**Engineer:** The target is the S23 ribosomal protein from Dokdonia: MKIVQEPQFKQSFDMKRHALYNEAMDLFTLSRKLSNGNLQHSILNCPSEKELATNLSEFISHTALSLPMSIAEAAVTADYSKKLYFQKHIEERVSQLSKLCKKLEVLYRNRCHSVQQLAHKAHKLEAGFKKWSLQLTSQN

The starting design is a 63-residue minibinder: MSQEEERKRHGVSPENIIRVKKDLAERATIEELKDLIEFIKKQGFSPENIKVLKEVLKEKEGQ

Folding the sequences together gives this model.
């Protein structure tokens, strides 16, 4: 009979198979490629829009950067208060990502495929996280 | 409880920090990491993220 809670015990966790972790990493990867000069600025009308697009892309990268660590920690920690803390952090960041990606889509007038892909990934991540969060909450 | 005490209490485990740094090193180029570091500095965002990115950058530059 196993003890319900063991100090120092950490279940083996295969991050390569964790869908949310991988989706967050893929979102970060795509955001870096878009920030690093593959954004289609020819659609944008003026220098201020181009600067805003660059800043939005960098902000998306920064927001996405925090997600893999938070997801990994929420997935493996045995400390319930710590799990809830990181779930709240993920919720905030995912919501922020969806808003930032939508702003970027609007800026490009929905005419940039790469930006549409980024926004889709952010939406998919948000949906997957809400499902995961509900499953964890219902068990407690 | 203050925000600083709450943040210290909920730190990321060393194992997950190492794992994420390894994965980030595989997914970003040196120039992409440098650009992101400069953006975060300019915005005045979290120093923890800057520290993580600098460590990934050092590892990539030493390869």
């Amino acid at each position: 009979m196993k003890i319900v809670q063991e100090p120092q015990f950490k279940q083996s966790f295969d991050m390569k198979r964790h869908a949310l972790y991988n989706e967050a990493m893929d979102l970060f990867t795509l955001s870096r490629k878009l920030s690093n000069g593959n954004l289609q600025h020819s659609i944008l009308n003026c220098p201020s829009e181009k600067e805003l697009a660059t800043n939005l892309s960098e902000f998306i990268s920064h927001t996405a950067l925090s997600l893999p660590m938070s997801i990994a920690e929420a997935a493996v920690t045995a400390d319930y208060s710590k799990k809830l803390y990181f779930q709240k952090h993920i919720e905030e960041r995912v919501s922020q990502l969806s808003k930032l990606c939508k702003k970027l889509e609007v800026l490009y007038r929905n005419r940039c495929h790469s930006v549409q892909q980024l926004a889709h990934k952010a939406h998919k991540l948000e949906a997957g996280f809400k499902k995961w969060s509900l499953q964890l909450t219902s068990q407690n | 409880m203050s925000q600083e005490e709450e943040r210290k209490r909920h730190g990321v485990s060393p194992e997950n920090i190492i794992r994420v740094k390894k994965d980030l090193a595989e997914r970003a180029t040196i120039e992409e990491l440098k650009d992101l570091i400069e953006f975060i500095k300019k915005q005045g965002f979290s120093p923890e993220n800057i520290k993580v990115l600098k460590e990934v950058l050092k590892e990539k530059e030493g390869q």

Where does it sit?

**Analyst:** Across the target's helices. Binder Val12, Val20, Leu24 and Leu36 cover a largely hydrophobic strip that includes target Tyr21, Met25, Phe28, Leu65, Met69 and Phe86. At its edge, binder Ser13 and Asn16 hydrogen-bond to target Glu73. All structures and binding changes here are computed, not measured.

**Engineer:** Each round is compared with the template, the best design so far. After H10Q, does the binder bind more or less avidly?

**Analyst:** Far less avidly, the prediction says. His10, in the binder's first helix, rests against target Lys82 and Tyr85, whereas the variant cannot be placed reliably. Perhaps glutamine's polar amide makes a poorer packing surface.

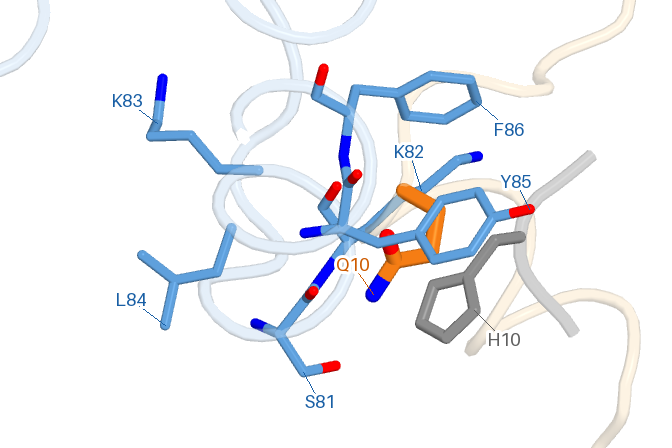
H10Q overlaid on the template's pose near target Lys82 and Tyr85, with the old side chain gray, the new one orange and target residues blue. Only one of the repeated predictions is pictured each time, with dashes for its possible hydrogen bonds; only those that persist from model to model count as bonds in the text.

**Engineer:** Is F39I+V52Y better, worse or the same?

**Analyst:** Much worse, as modelled. Binder Phe39 lies against target Glu58 and Phe59, and binder Val52 against target Met69. Removing one ring and adding another leaves no dependable pose, and either substitution could be responsible.

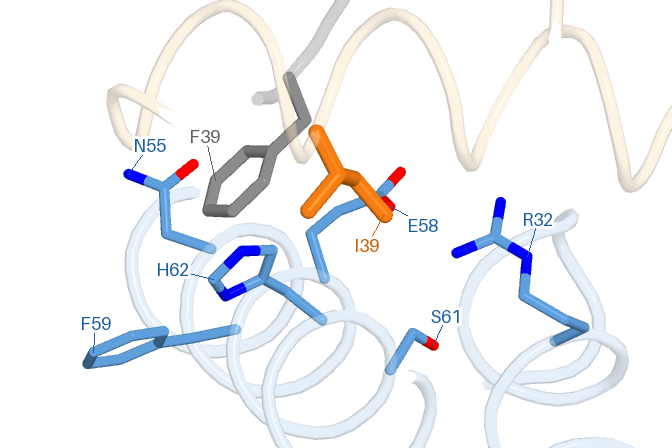
F39I overlaid on the template's pose near target Glu58, Phe59 and His62.

**Engineer:** Verdict on N49T?

**Analyst:** Strongly detrimental in the prediction. Asn49, in the binder's fourth helix, hydrogen-bonds to target His62 and touches Leu65. The shorter, branched threonine may not reach the histidine, though the variant's placement is too uncertain to tell.

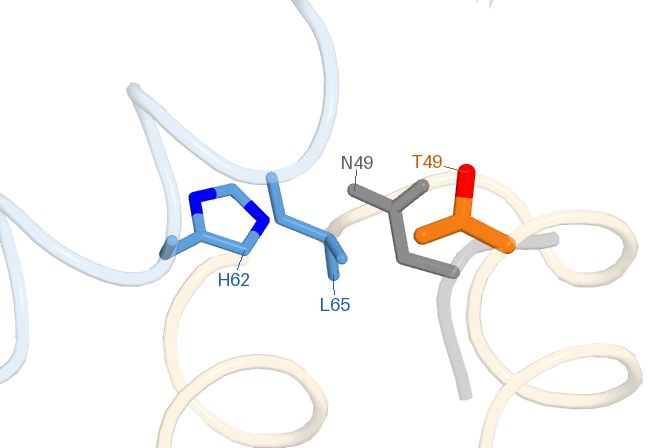
N49T overlaid on the template's pose beside target His62 and Leu65.

**Engineer:** Is it a worse binder after R19A+E55D?

**Analyst:** No, it is predicted to bind better, and this becomes the template. Binder position 19 touches target Met15 before and after, while position 55 has no lasting contact either way. Binder Asp23 and Glu26 gain salt bridges to target Lys16. Removing the nearby positive arginine may let that lysine approach, but neither substitution is tested alone.

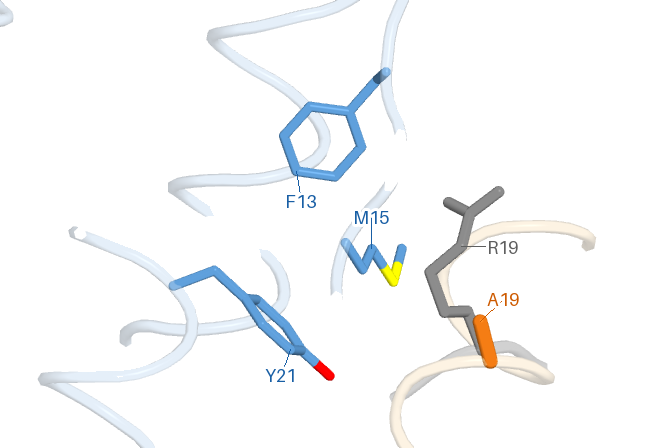
R19A with target Phe13, Met15 and Tyr21.

**Engineer:** Does K21L make binding more or less avid?

**Analyst:** Far less avid, by the computation. Lys21, in the binder's second helix, has no steady partner on the target. Leucine reaches target Met69, but the binder sits differently. That plausible hydrophobic contact does not explain the loss.

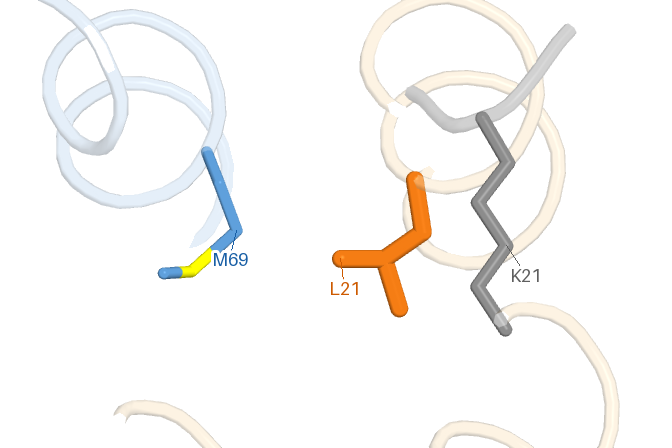
K21L beside target Met69.

**Engineer:** How does V12F compare with the template?

**Analyst:** It is predicted to be much worse. Binder Val12 sits in a loop, tucked against target Met69 and Phe86. With phenylalanine no convincing complex emerges, which suggests the space is too tight for a ring.

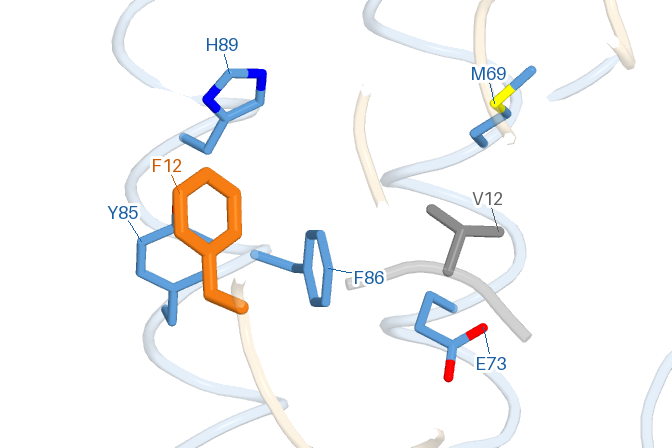
V12F overlaid on the template's pose near target Met69, Tyr85 and Phe86.

**Engineer:** Verdict on E26K+R27M?

**Analyst:** Heavily detrimental, as computed, with no reliable pose. In the template, binder Glu26 pairs with target Lys16, while binder Arg27 pairs with target Asp26 and leans on Met25. Reversing one charge and removing the other would forfeit those salt bridges, though the effects cannot be separated.

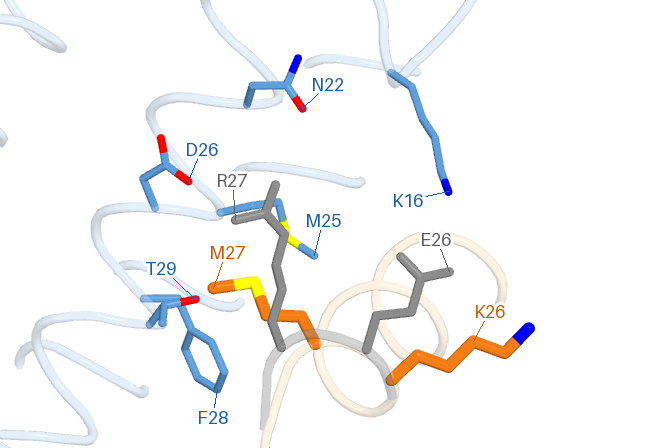
E26K+R27M overlaid on the template's pose near target Lys16, Met25 and Asp26.

**Engineer:** Does G11M+R27W leave it binding worse?

**Analyst:** Yes, far worse in the prediction, and its placement is unresolved. Binder Gly11 hydrogen-bonds through its backbone to target Lys82, and methionine might strain that loop. Tryptophan cannot replace binder Arg27's charge opposite target Asp26. Either could matter.

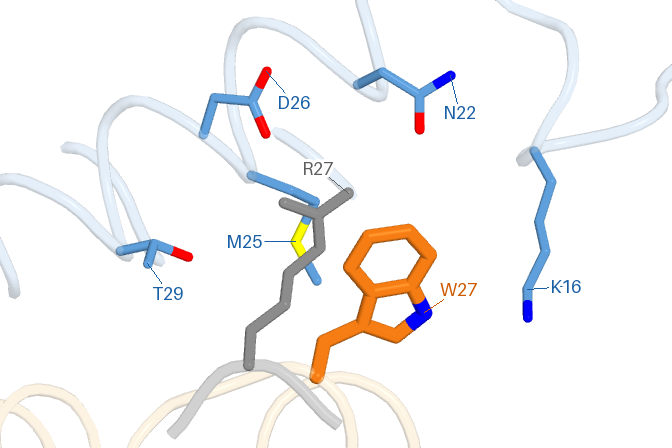
R27W overlaid on the template's pose near target Asn22, Met25 and Asp26.

**Engineer:** And with R27Y alone, is binding more or less avid?

**Analyst:** Much less avid, as modelled, again without a trustworthy pose. Arginine offers a flexible stem to target Met25 and a charged, hydrogen-bonding tip to its polar neighbours. A rigid tyrosine ring probably cannot do both jobs.

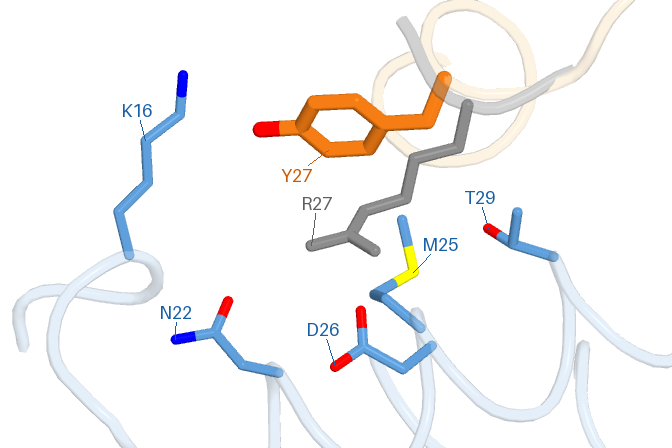
R27Y overlaid on the template's pose near target Met25, Asp26 and Thr29.

**Engineer:** Is A28S better, worse or the same?

**Analyst:** Better by prediction, so it joins the template. Binder Ala28, in a loop, only grazes target Phe28, and serine has no steady contact. Elsewhere, binder Asp35 gains a hydrogen bond to target Asn36, while binder Asp23 and Arg27 lose their salt bridges to target Lys16 and Asp26. These contacts do not readily explain the gain.

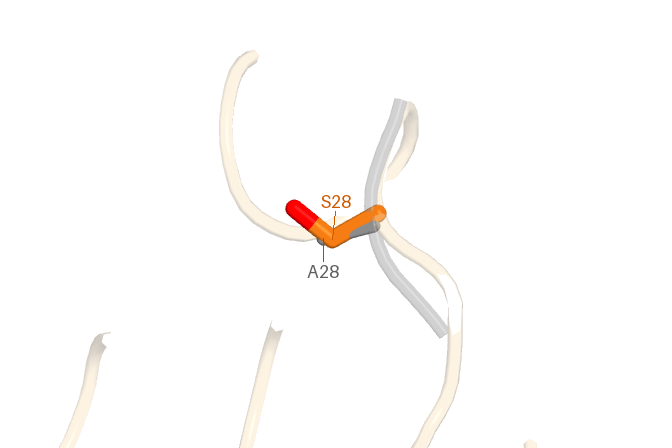
A28S with the old binder overlaid on the new pose and no target residue close enough to draw.

**Engineer:** Verdict on L24K+D35P?

**Analyst:** Severely detrimental to predicted binding, with no credible pose. Binder Leu24 covers target Met25 and Phe28, where lysine would probably bury a charge. Binder Asp35 bonds to target Arg32 and Asn36, and proline would give that up and could disrupt the third helix. The blame cannot be divided.

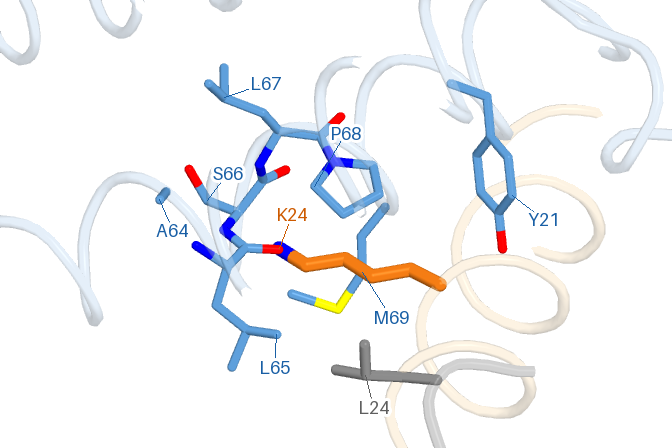
L24K overlaid on the template's pose near target Tyr21, Leu65 and Pro68.

**Engineer:** Is it a worse binder after E32R+F45M?

**Analyst:** Yes, far worse, as computed. In the template, binder Glu32 brushes target Lys33 and binder Phe45 rests on target Leu65. The variant docks differently: its Arg32 meets target Met69, Ser70 and Glu73, and its Met45 meets target His18 and Tyr21. These new contacts apparently do not compensate for leaving the earlier arrangement.

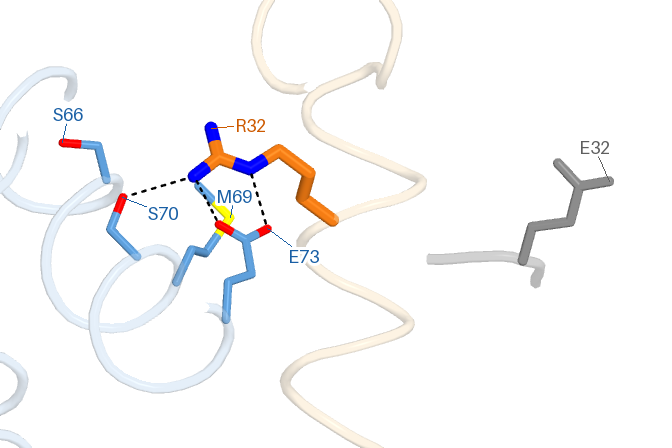
E32R with the old binder overlaid on the new pose, near target Met69, Ser70 and Glu73.

**Engineer:** After D35L+L36F, does it bind more or less avidly?

**Analyst:** Far less avidly, the prediction says. Binder Leu35 merely touches target Asn36, losing aspartate's hydrogen bond there and its salt bridge to target Arg32. Binder position 36 still meets target Phe28. Lost polar bonds or added bulk may outweigh gains elsewhere, such as binder Arg9 pairing with target Asp79.

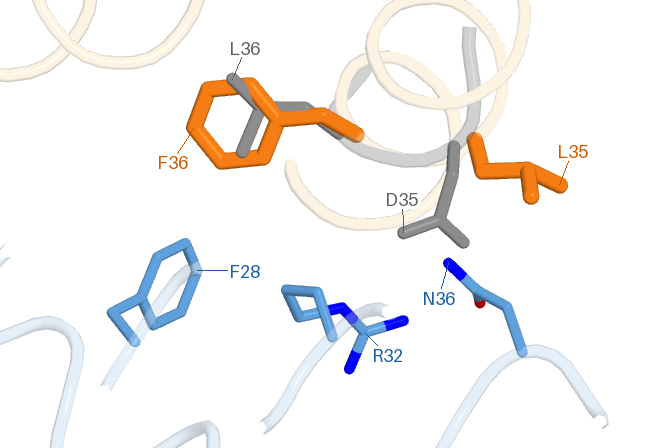
D35L+L36F with target Phe28, Arg32 and Asn36.

**Engineer:** Is R7L+K21L better, worse or the same?

**Analyst:** Better, as modelled, and both substitutions enter the template. Binder Arg7 has no stable contact, whereas Leu7 lies against target Ser66 and Met69. Binder Leu21 also settles on that methionine, which lysine only skims. Binder Gln3 and His10 gain hydrogen bonds to the target's His62 backbone and Tyr85, respectively. The leucines may enclose the methionine together. Since K21L alone fares badly on an earlier template, its effect seems to depend on context.

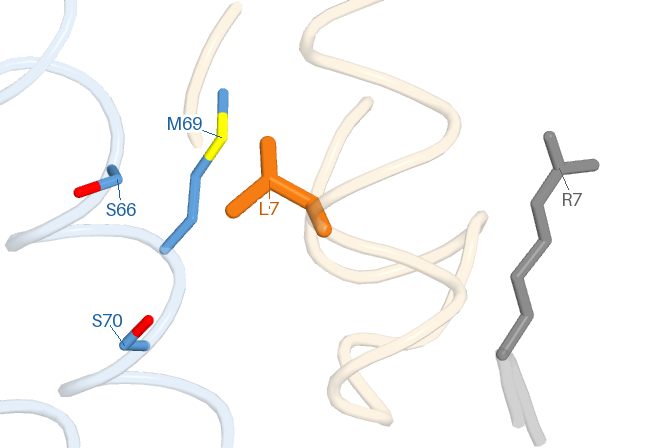
R7L with the old binder overlaid on the new pose, near target Ser66, Met69 and Ser70.

**Engineer:** Verdict on H10L+F39E?

**Analyst:** About neutral in the prediction, so the template stays. Binder Leu10 loses histidine's hydrogen bond but keeps contact with target Tyr85 and His89. Binder Glu39 gives up phenylalanine's contacts with target Phe28 and Ser61, but stays against Arg32 and forms a salt bridge with it. The trades may balance.

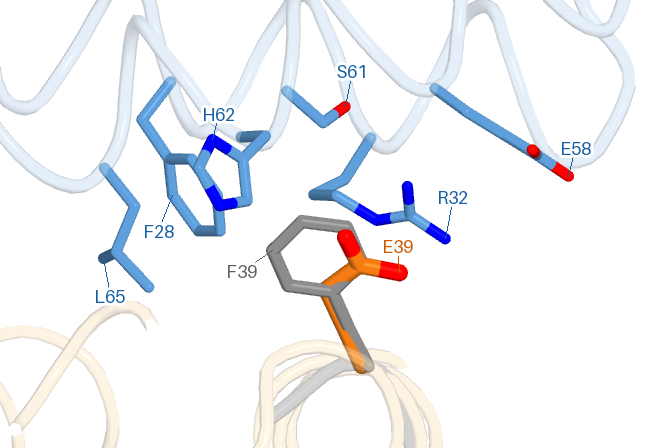
F39E with target Phe28, Arg32 and Ser61.

**Engineer:** Does L7T+S13H make it bind worse?

**Analyst:** No, predicted binding is about the same, and neither substitution is kept. Binder Thr7 retains target Met69 but loses Ser66. Binder His13, like serine, bonds to target Glu73 through both backbone and side chain, which may explain the tolerance.

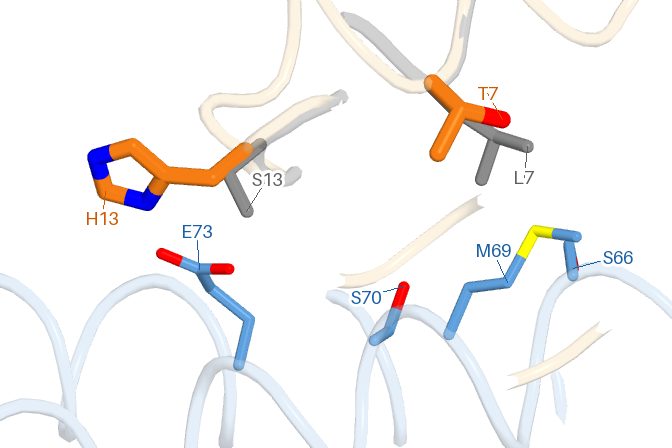
L7T+S13H with target Ser66, Met69 and Glu73.

**Engineer:** With E32K+D35A, is binding more or less avid?

**Analyst:** Apparently neither; computed binding looks unchanged, and the template stands. Binder position 32 loses its glancing contacts with target Thr29 and Lys33. Binder Ala35 gives up the bonds to target Arg32 and Asn36, only brushing the latter. Those bonds seem dispensable here, so the D35L+L36F loss may owe more to bulk.

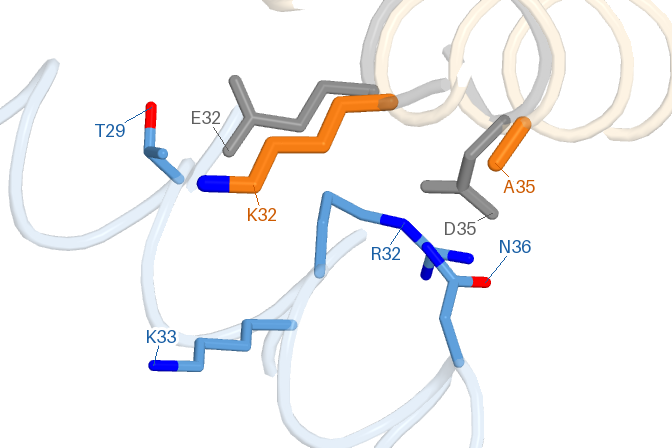
E32K+D35A with target Thr29, Arg32, Lys33 and Asn36.

**Engineer:** How does F39R compare with the template?

**Analyst:** Worse, by prediction. Binder Phe39 nestles against target Phe28, Arg32 and Ser61, whereas arginine only hydrogen-bonds to target Ser35. Glutamate is tolerated here alongside H10L, so the trouble may be lost packing combined with a positive charge near target Arg32.

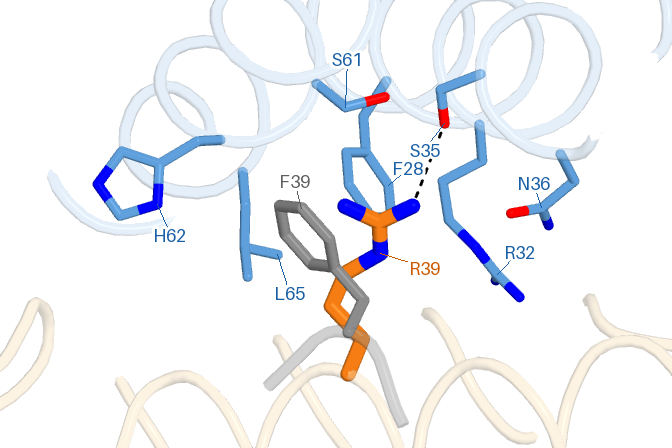
F39R with target Phe28, Arg32, Ser35 and Ser61.

**Engineer:** Which design is best overall?

**Analyst:** The one carrying R7L+R19A+K21L+A28S+E55D. It is predicted to bind far better than the start, with a confidently modelled interface.

Its sequence is: MSQEEELKRHGVSPENIIAVLKDLAERSTIEELKDLIEFIKKQGFSPENIKVLKDVLKEKEGQ

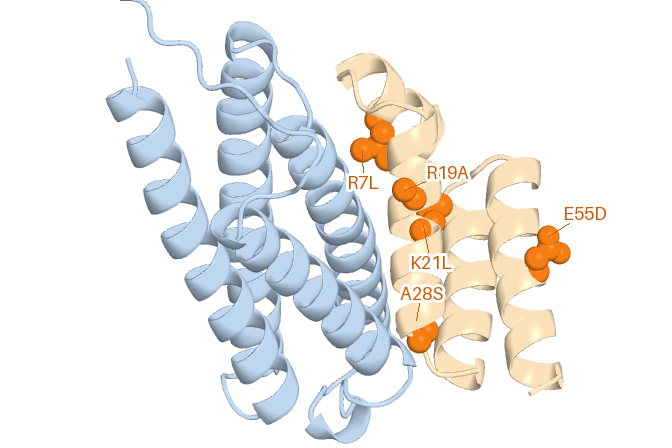
The whole final complex, with the target pale blue, the binder pale orange and side chains that differ from the start as orange spheres.

**Engineer:** What does this target want from a binder?

**Analyst:** The predictions favor a closely fitted hydrophobic centre. Binder Leu7, Val12, Ile17, Val20, Leu21 and Phe45 surround target Met69, although Leu21 appears in an improved design only alongside Leu7 and Ser28. Binder Leu24, Leu36 and Phe39 cover target Phe28.

Around that centre, they favor hydrogen-bond donors at binder positions 13 and 16 for target Glu73, and arginine at 27 beside target Asn22 and Met25. Binder Asn49 is worth retaining, though it has no steady contact in the final complex. Histidine at 10 and phenylalanine at 39 suit the site, with leucine and glutamate tolerated as a pair.

On the binder, they disfavor glutamine at 10, phenylalanine at 12, tyrosine at 27, threonine at 49 and arginine at 39. Paired substitutions also caution, less certainly, against a charge at 24, proline at 35 and extra bulk at 35 and 36.